Side-chain changes in a minibinder for a Providencia transcriptional regulator

The starting design was a helical minibinder of 71 residues, modelled against a helix-turn-helix transcriptional regulator from Providencia. All structures and binding outcomes here are in silico predictions from a model of the interface, not measurements.

Target sequence: MNSTNSISSQVGLNLKKLRCDAGFTAFQFAKLVGIKSEQQLYRYERGVNKIGIDELVAALKALDISIGDFFEQIDKESLATDEFVDIDKEKHYIETQMIIDPSSNTY

Starting design: SPEDEEEIIERKLLVLFLFLRAVREYAATGDPKKARRVLELYKRFLKYGKDSPVYDVLMTPQARRVLAALQ

The binder sat mainly on its first helix. In the middle, Leu13, Leu14, Leu16, Phe17 and Leu20 covered a nonpolar surface around target Ile7 and Phe71. Charges flanked this patch: binder Glu10 paired with target Lys50 at one end, and binder Arg21 and Arg24 with target Asp75 at the other. From a binder loop, Val57 and Leu58 reached the target's Val57 and Ile53. Each design below was compared with the reference, meaning the best design so far.

Glu5→Ser/Phe45→Leu ranked better than the start and became the reference. Neither position, one near the binder's N-terminus and one in its second helix, held a lasting contact with the target before or after. The contacts did not explain the gain, and neither change could be credited alone.

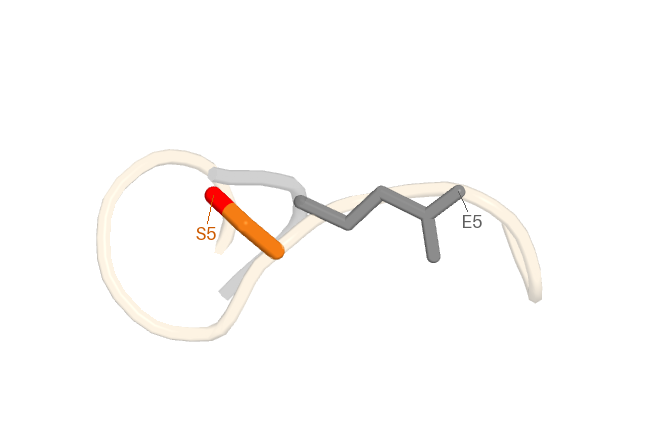
Glu5→Ser, with the old side chain gray and the new one orange; target residues, blue in close-ups, were too distant to draw. The close-ups each come from a single predicted structure, whose polar contacts are dashed; the text counts only contacts that most of the models share.

With Arg21→Asn, predicted affinity decreased sharply. The arginine had formed a salt bridge with target Asp75, whereas the asparagine only grazed target Gly68, Pro102 and Asn105 in a different binding arrangement. A short, neutral amide probably lacked both the reach and the charge to hold the aspartate.

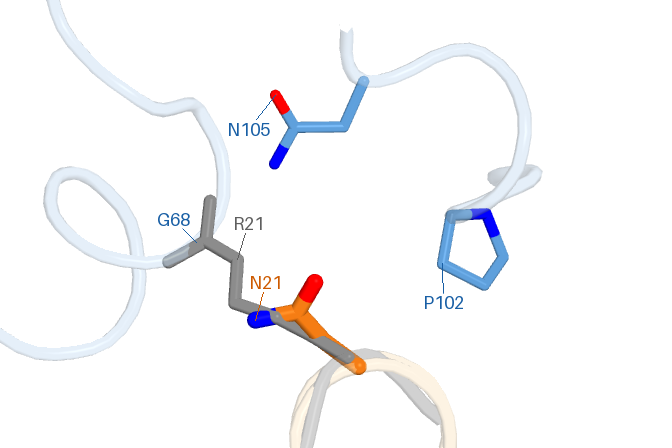
Arg21→Asn with target Gly68, Pro102 and Asn105, the old binder overlaid on the new pose.

Glu40→Lys left the ranking about where it was. This second-helix glutamate had no regular partner on the target, and the lysine merely brushed target Glu95. Even a charge reversal seemed to matter little so far toward the edge.

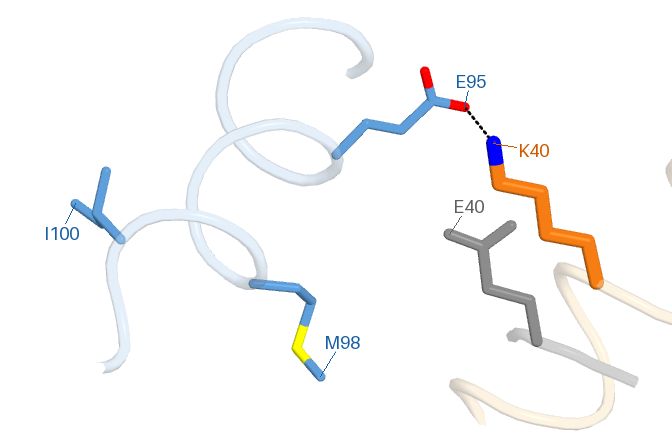
Glu40→Lys near target Glu95, Met98 and Ile100.

Glu10→Thr/Glu40→Leu ranked far worse, and the binder could no longer be placed reliably. Glu10 had hydrogen-bonded to the backbone of target Ile7 and Ser8 while pairing with target Lys50, a combination that a short, uncharged threonine could hardly reproduce. Since position 40 had tolerated lysine, losing Glu10 was the likelier cause, although this design did not separate the two.

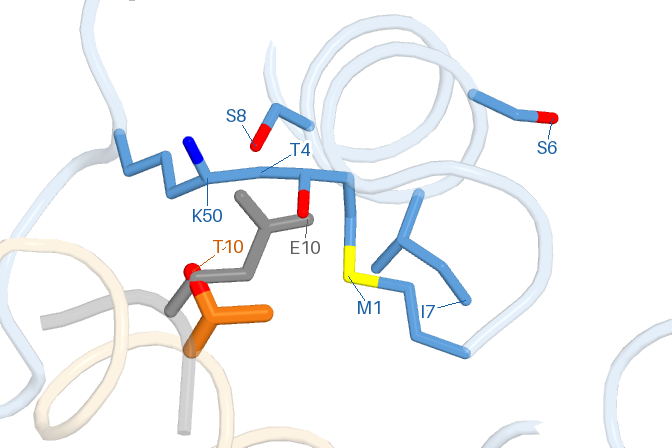
Glu10→Thr beside target Ser6, Ile7, Ser8 and Lys50.

The modelled interface deteriorated greatly with Arg24→His. Arginine had lain against target Glu72 and bridged to target Asp75; histidine kept no consistent contact, and the binder sat differently. Histidine is shorter and mostly neutral, so the result suggested that this acidic patch needed both arginines.

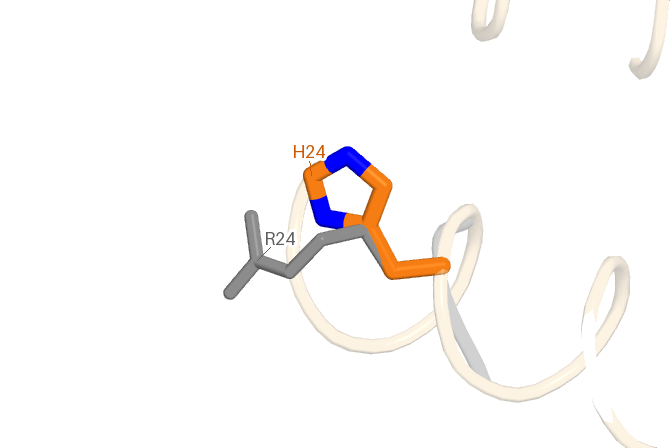
Arg24→His, the old binder overlaid on the new pose, with no target residue near enough to draw.

Leu18→Val/Arg21→Met also ranked far worse, leaving the binder's placement uncertain. Leu18 had rested on target Ile87, and Arg21 had paired with target Asp75. Methionine keeps much of arginine's length but none of its charge. That fitted a need for the salt bridge, though the smaller valine may have contributed.

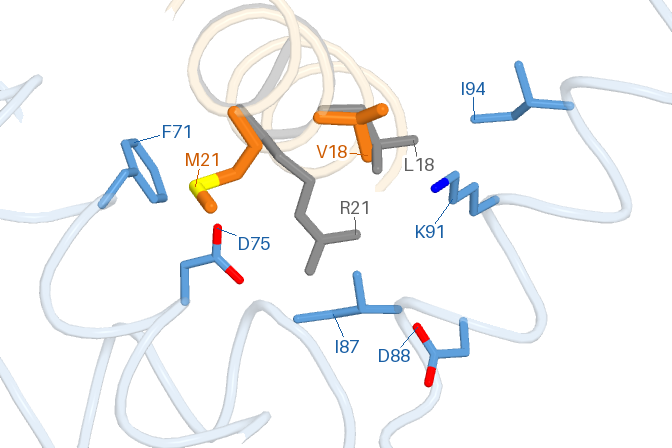
Leu18→Val/Arg21→Met overlaid on the earlier pose, with target Phe71, Asp75 and Ile87.

Predicted affinity held roughly steady with Arg36→Lys. The change kept a positive charge at a second-helix position where neither residue engaged the target. The binder shifted and its Tyr48 gained a hydrogen bond to target Glu90, without evident benefit.

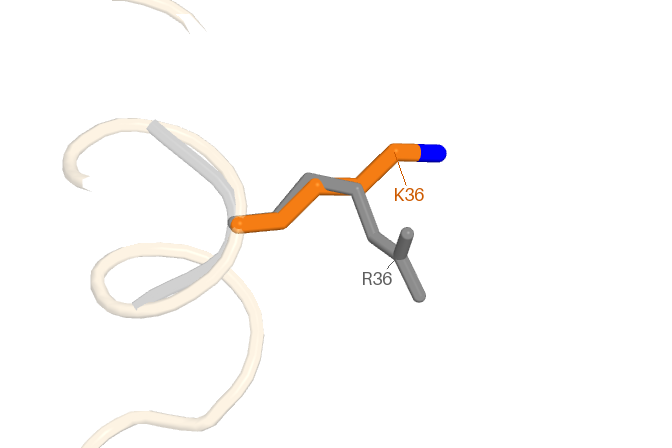
Arg36→Lys, the old binder overlaid on the new pose, with no target residue in drawing range.

Arg36→Val likewise ranked about the same. Valine also stayed clear of the target, so neither length nor charge appeared necessary here. Elsewhere, binder Glu10 lost its hydrogen bond to the backbone of target Ile7 at no apparent cost.

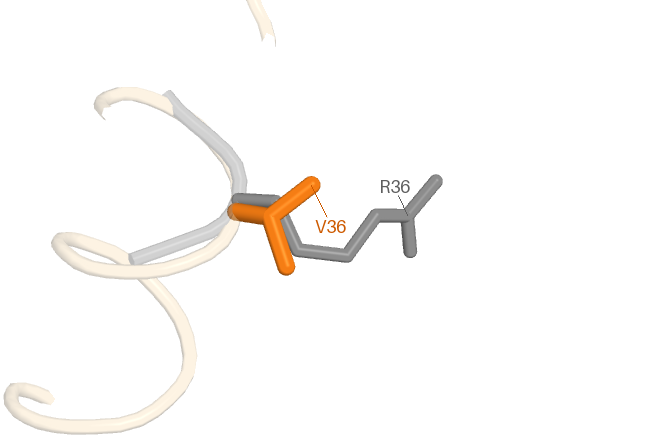
Arg36→Val, the old binder overlaid on the new pose, with no target residue close enough to show.

Glu40→Asn made little difference to the ranking. Where glutamate had no settled contact, asparagine skimmed target Met98, and binder Arg37 came up against the similarly charged target Lys91. Position 40 had now accepted negative, positive and neutral side chains.

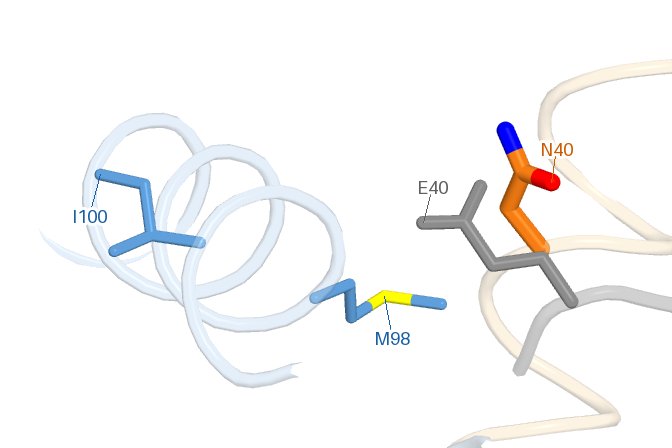
Glu40→Asn near target Met98 and Ile100.

Leu14→Asp ranked level with the reference. The leucine there had leaned on target Ile87, while the aspartate made only glancing contact with target Ile7. The binder shifted, bringing its Tyr55 onto target Ile53. Burying a carboxylate is usually costly, so position 14 probably lay on the rim, within reach of water.

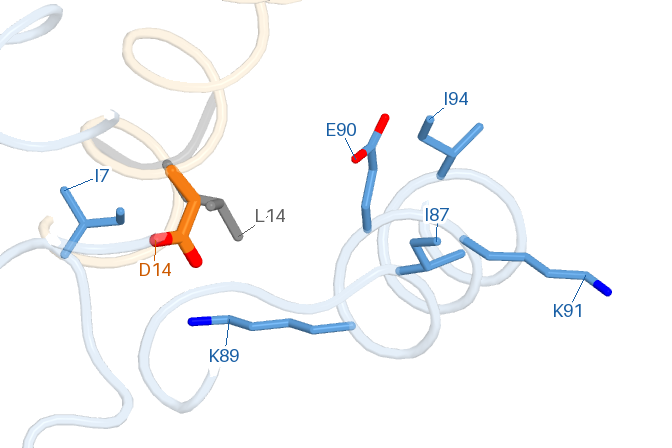
Leu14→Asp with target Ile7, Ile87, Glu90 and Lys91.

With Val57→Asp, predicted affinity increased, and the change was carried forward. The binder's loop valine had simply touched the target's own Val57. In a shifted pose, aspartate kept that contact and added a salt bridge to target Lys61. The gain plausibly came from giving this nearby lysine an oppositely charged partner.

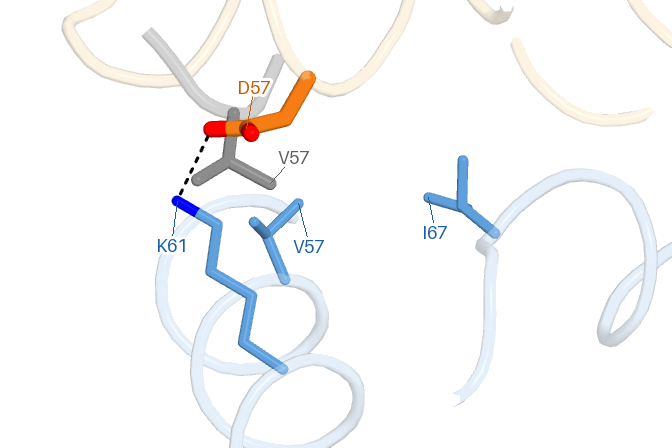
Binder Val57→Asp with target Val57, Lys61 and Ile67.

The modelled interface improved with Gly49→Phe, making this design the new reference. Glycine, in the second helix, had offered the target nothing, whereas the phenylalanine ring settled against target Ile53, which binder Leu16 stopped touching. Added nonpolar contact may have helped, as may replacing a flexible glycine within a helix.

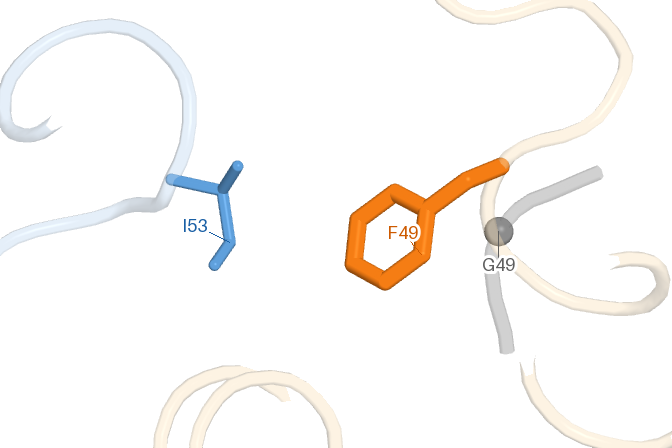
Gly49→Phe beside target Ile53.

Leu13→His/Leu14→Arg left predicted affinity essentially unchanged. Leu13 had contacted target Ile7, Ser8 and Ile53. As the binder shifted, histidine fitted against target Ser8, Val11, Ile51 and Ile53, hydrogen-bonding to the serine and the Ile51 backbone. Arg14 lost the leucine's faint contacts with target Ile7 and Phe84. New polar bonds may have offset the lost nonpolar contact, and neither change was kept.

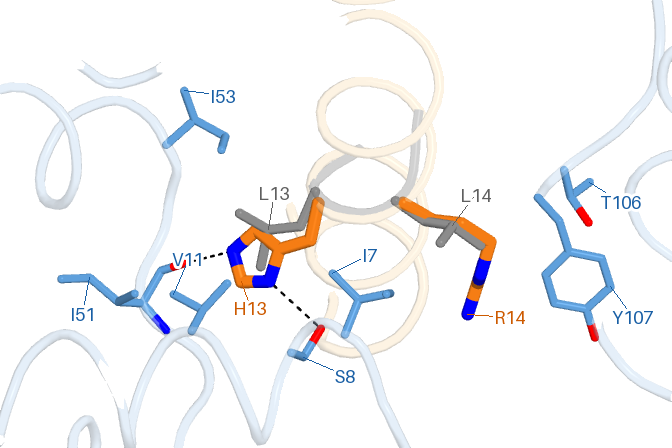
Leu13→His/Leu14→Arg with target Ile7, Ser8, Val11, Ile51 and Ile53, the old binder overlaid on the new pose.

Phe49→Val ranked about the same, so phenylalanine stayed. Valine scarcely reached target Ile53, but binder Leu16 returned to that residue and binder Leu20 met target Ile67, while binder Glu10 and Leu13 gave up some contacts. The ring thus seemed dispensable: a smaller nonpolar residue in place of the original glycine served about as well.

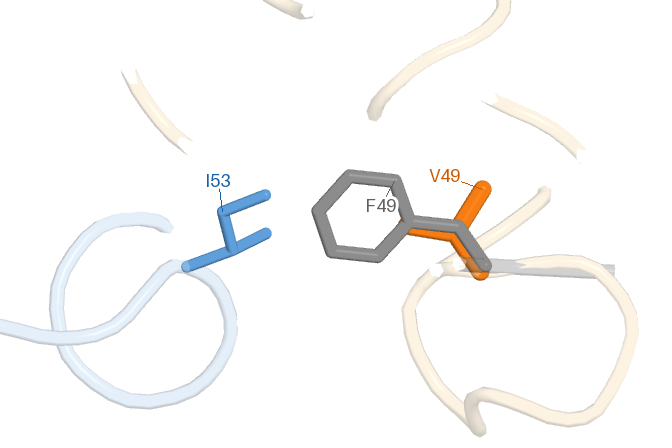
Phe49→Val beside target Ile53, the old binder overlaid on the new pose.

For Glu10→Tyr/Leu58→Phe, the modelled interface deteriorated severely. Tyrosine still lay against target Ile7 and Lys50, but the glutamate's salt bridge and its hydrogen bonds to target Ile7 and Ser8 were gone. Phe58 retained the leucine's contact with target Ile53 and added target Ile67, and binder Glu6 took up a bridge to target Lys50. The changes were not tested apart, but both designs lacking Glu10 fared badly, which pointed to its carboxylate.

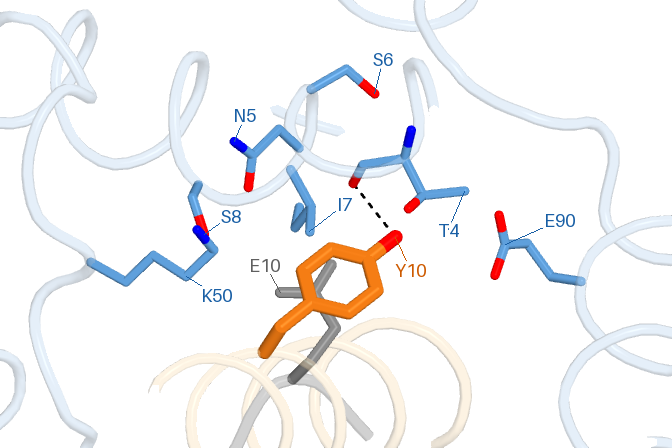
Glu10→Tyr among target Ser6, Ile7, Ser8 and Lys50.

Ser1→Gln/Leu18→Glu brought no real movement in predicted affinity. The binder's first residue remained free of the target, and Glu18 lay against target Ile87, which the reference's leucine had only just reached. Glutamate's methylene groups can meet a nonpolar neighbour while its charge stays in water, which may explain the tolerance.

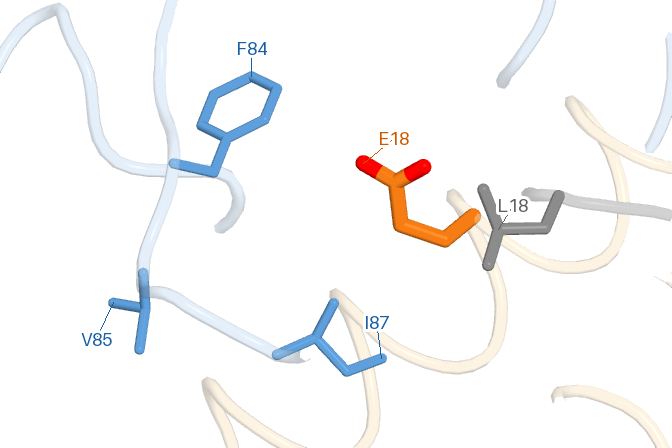
Leu18→Glu with target Phe84, Val85 and Ile87.

The binder change Lys50→Gly ranked on a par with the reference. This loop position had no persistent target contact with either residue. Binder Leu13 lost touch with target Ile53, apparently without penalty.

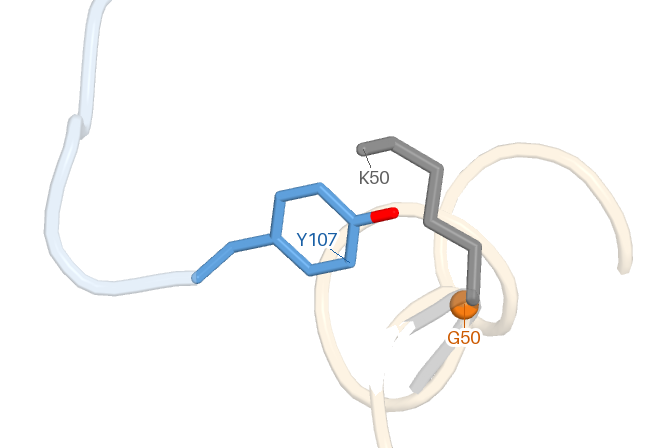
Binder Lys50→Gly with target Tyr107, the old binder overlaid on the new pose.

After Phe17→Arg, predicted affinity was much the same, and the change was not kept. The ring had contacted target Ile7, Phe71, Asp75 and Phe84. With the binder shifted, arginine still lay along target Ile7 and Phe71, while forming a salt bridge with target Asp75 and a hydrogen bond to target Ser78. Its long stem and charged tip together seemed to compensate for the ring.

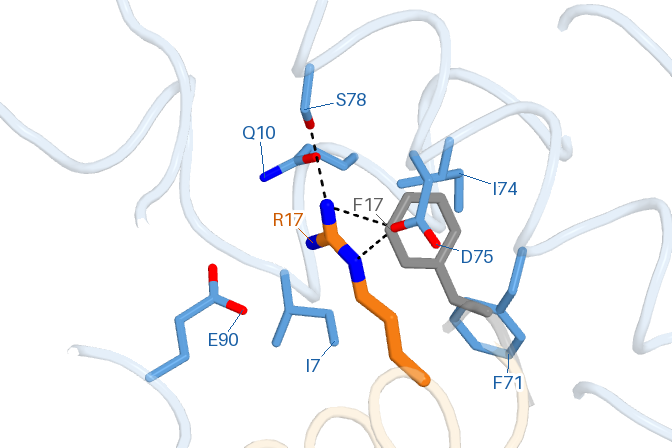
Phe17→Arg with target Ile7, Phe71, Asp75 and Ser78.

The best design overall carried Glu5→Ser/Phe45→Leu/Gly49→Phe/Val57→Asp. It ranked far better than the start, and its interface was predicted with confidence.

Final design: SPEDSEEIIERKLLVLFLFLRAVREYAATGDPKKARRVLELYKRLLKYFKDSPVYDDLMTPQARRVLAALQ

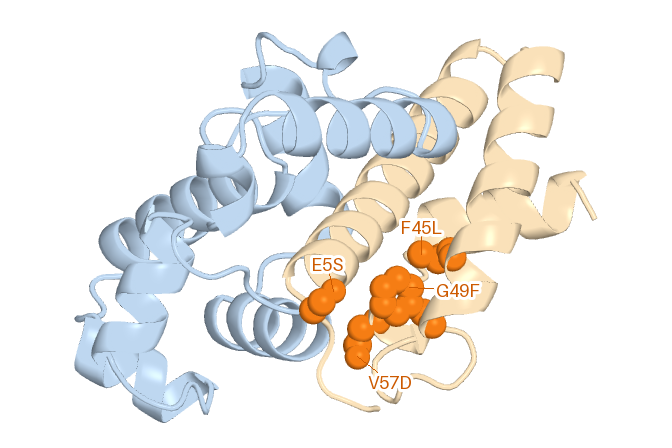
The whole final complex, with the target pale blue, the binder pale orange and the side chains that differ from the start as orange spheres.

Against this target, the predictions favored a helix with a largely nonpolar middle held between charged anchors. One anchor was binder Glu10, meeting target Lys50 and the backbone of target Ile7 and Ser8. The other was the long, positive pair Arg21 and Arg24, meeting target Asp75. Between them, binder Leu13, Leu16, Phe17 and Leu20 covered the surface around target Ile7 and Phe71, although positions 13 and 17 accepted polar residues that both packed and formed bonds of their own.

Beyond that helix, the predictions preferred a nonpolar side chain to glycine at binder position 49, near target Ile53, and an aspartate at binder position 57, facing target Lys61. Binder positions 14, 18, 36, 40 and 50 each tolerated substitution. The changes to avoid were those that removed an anchor's charge: every design that replaced Glu10, Arg21 or Arg24 ranked far worse.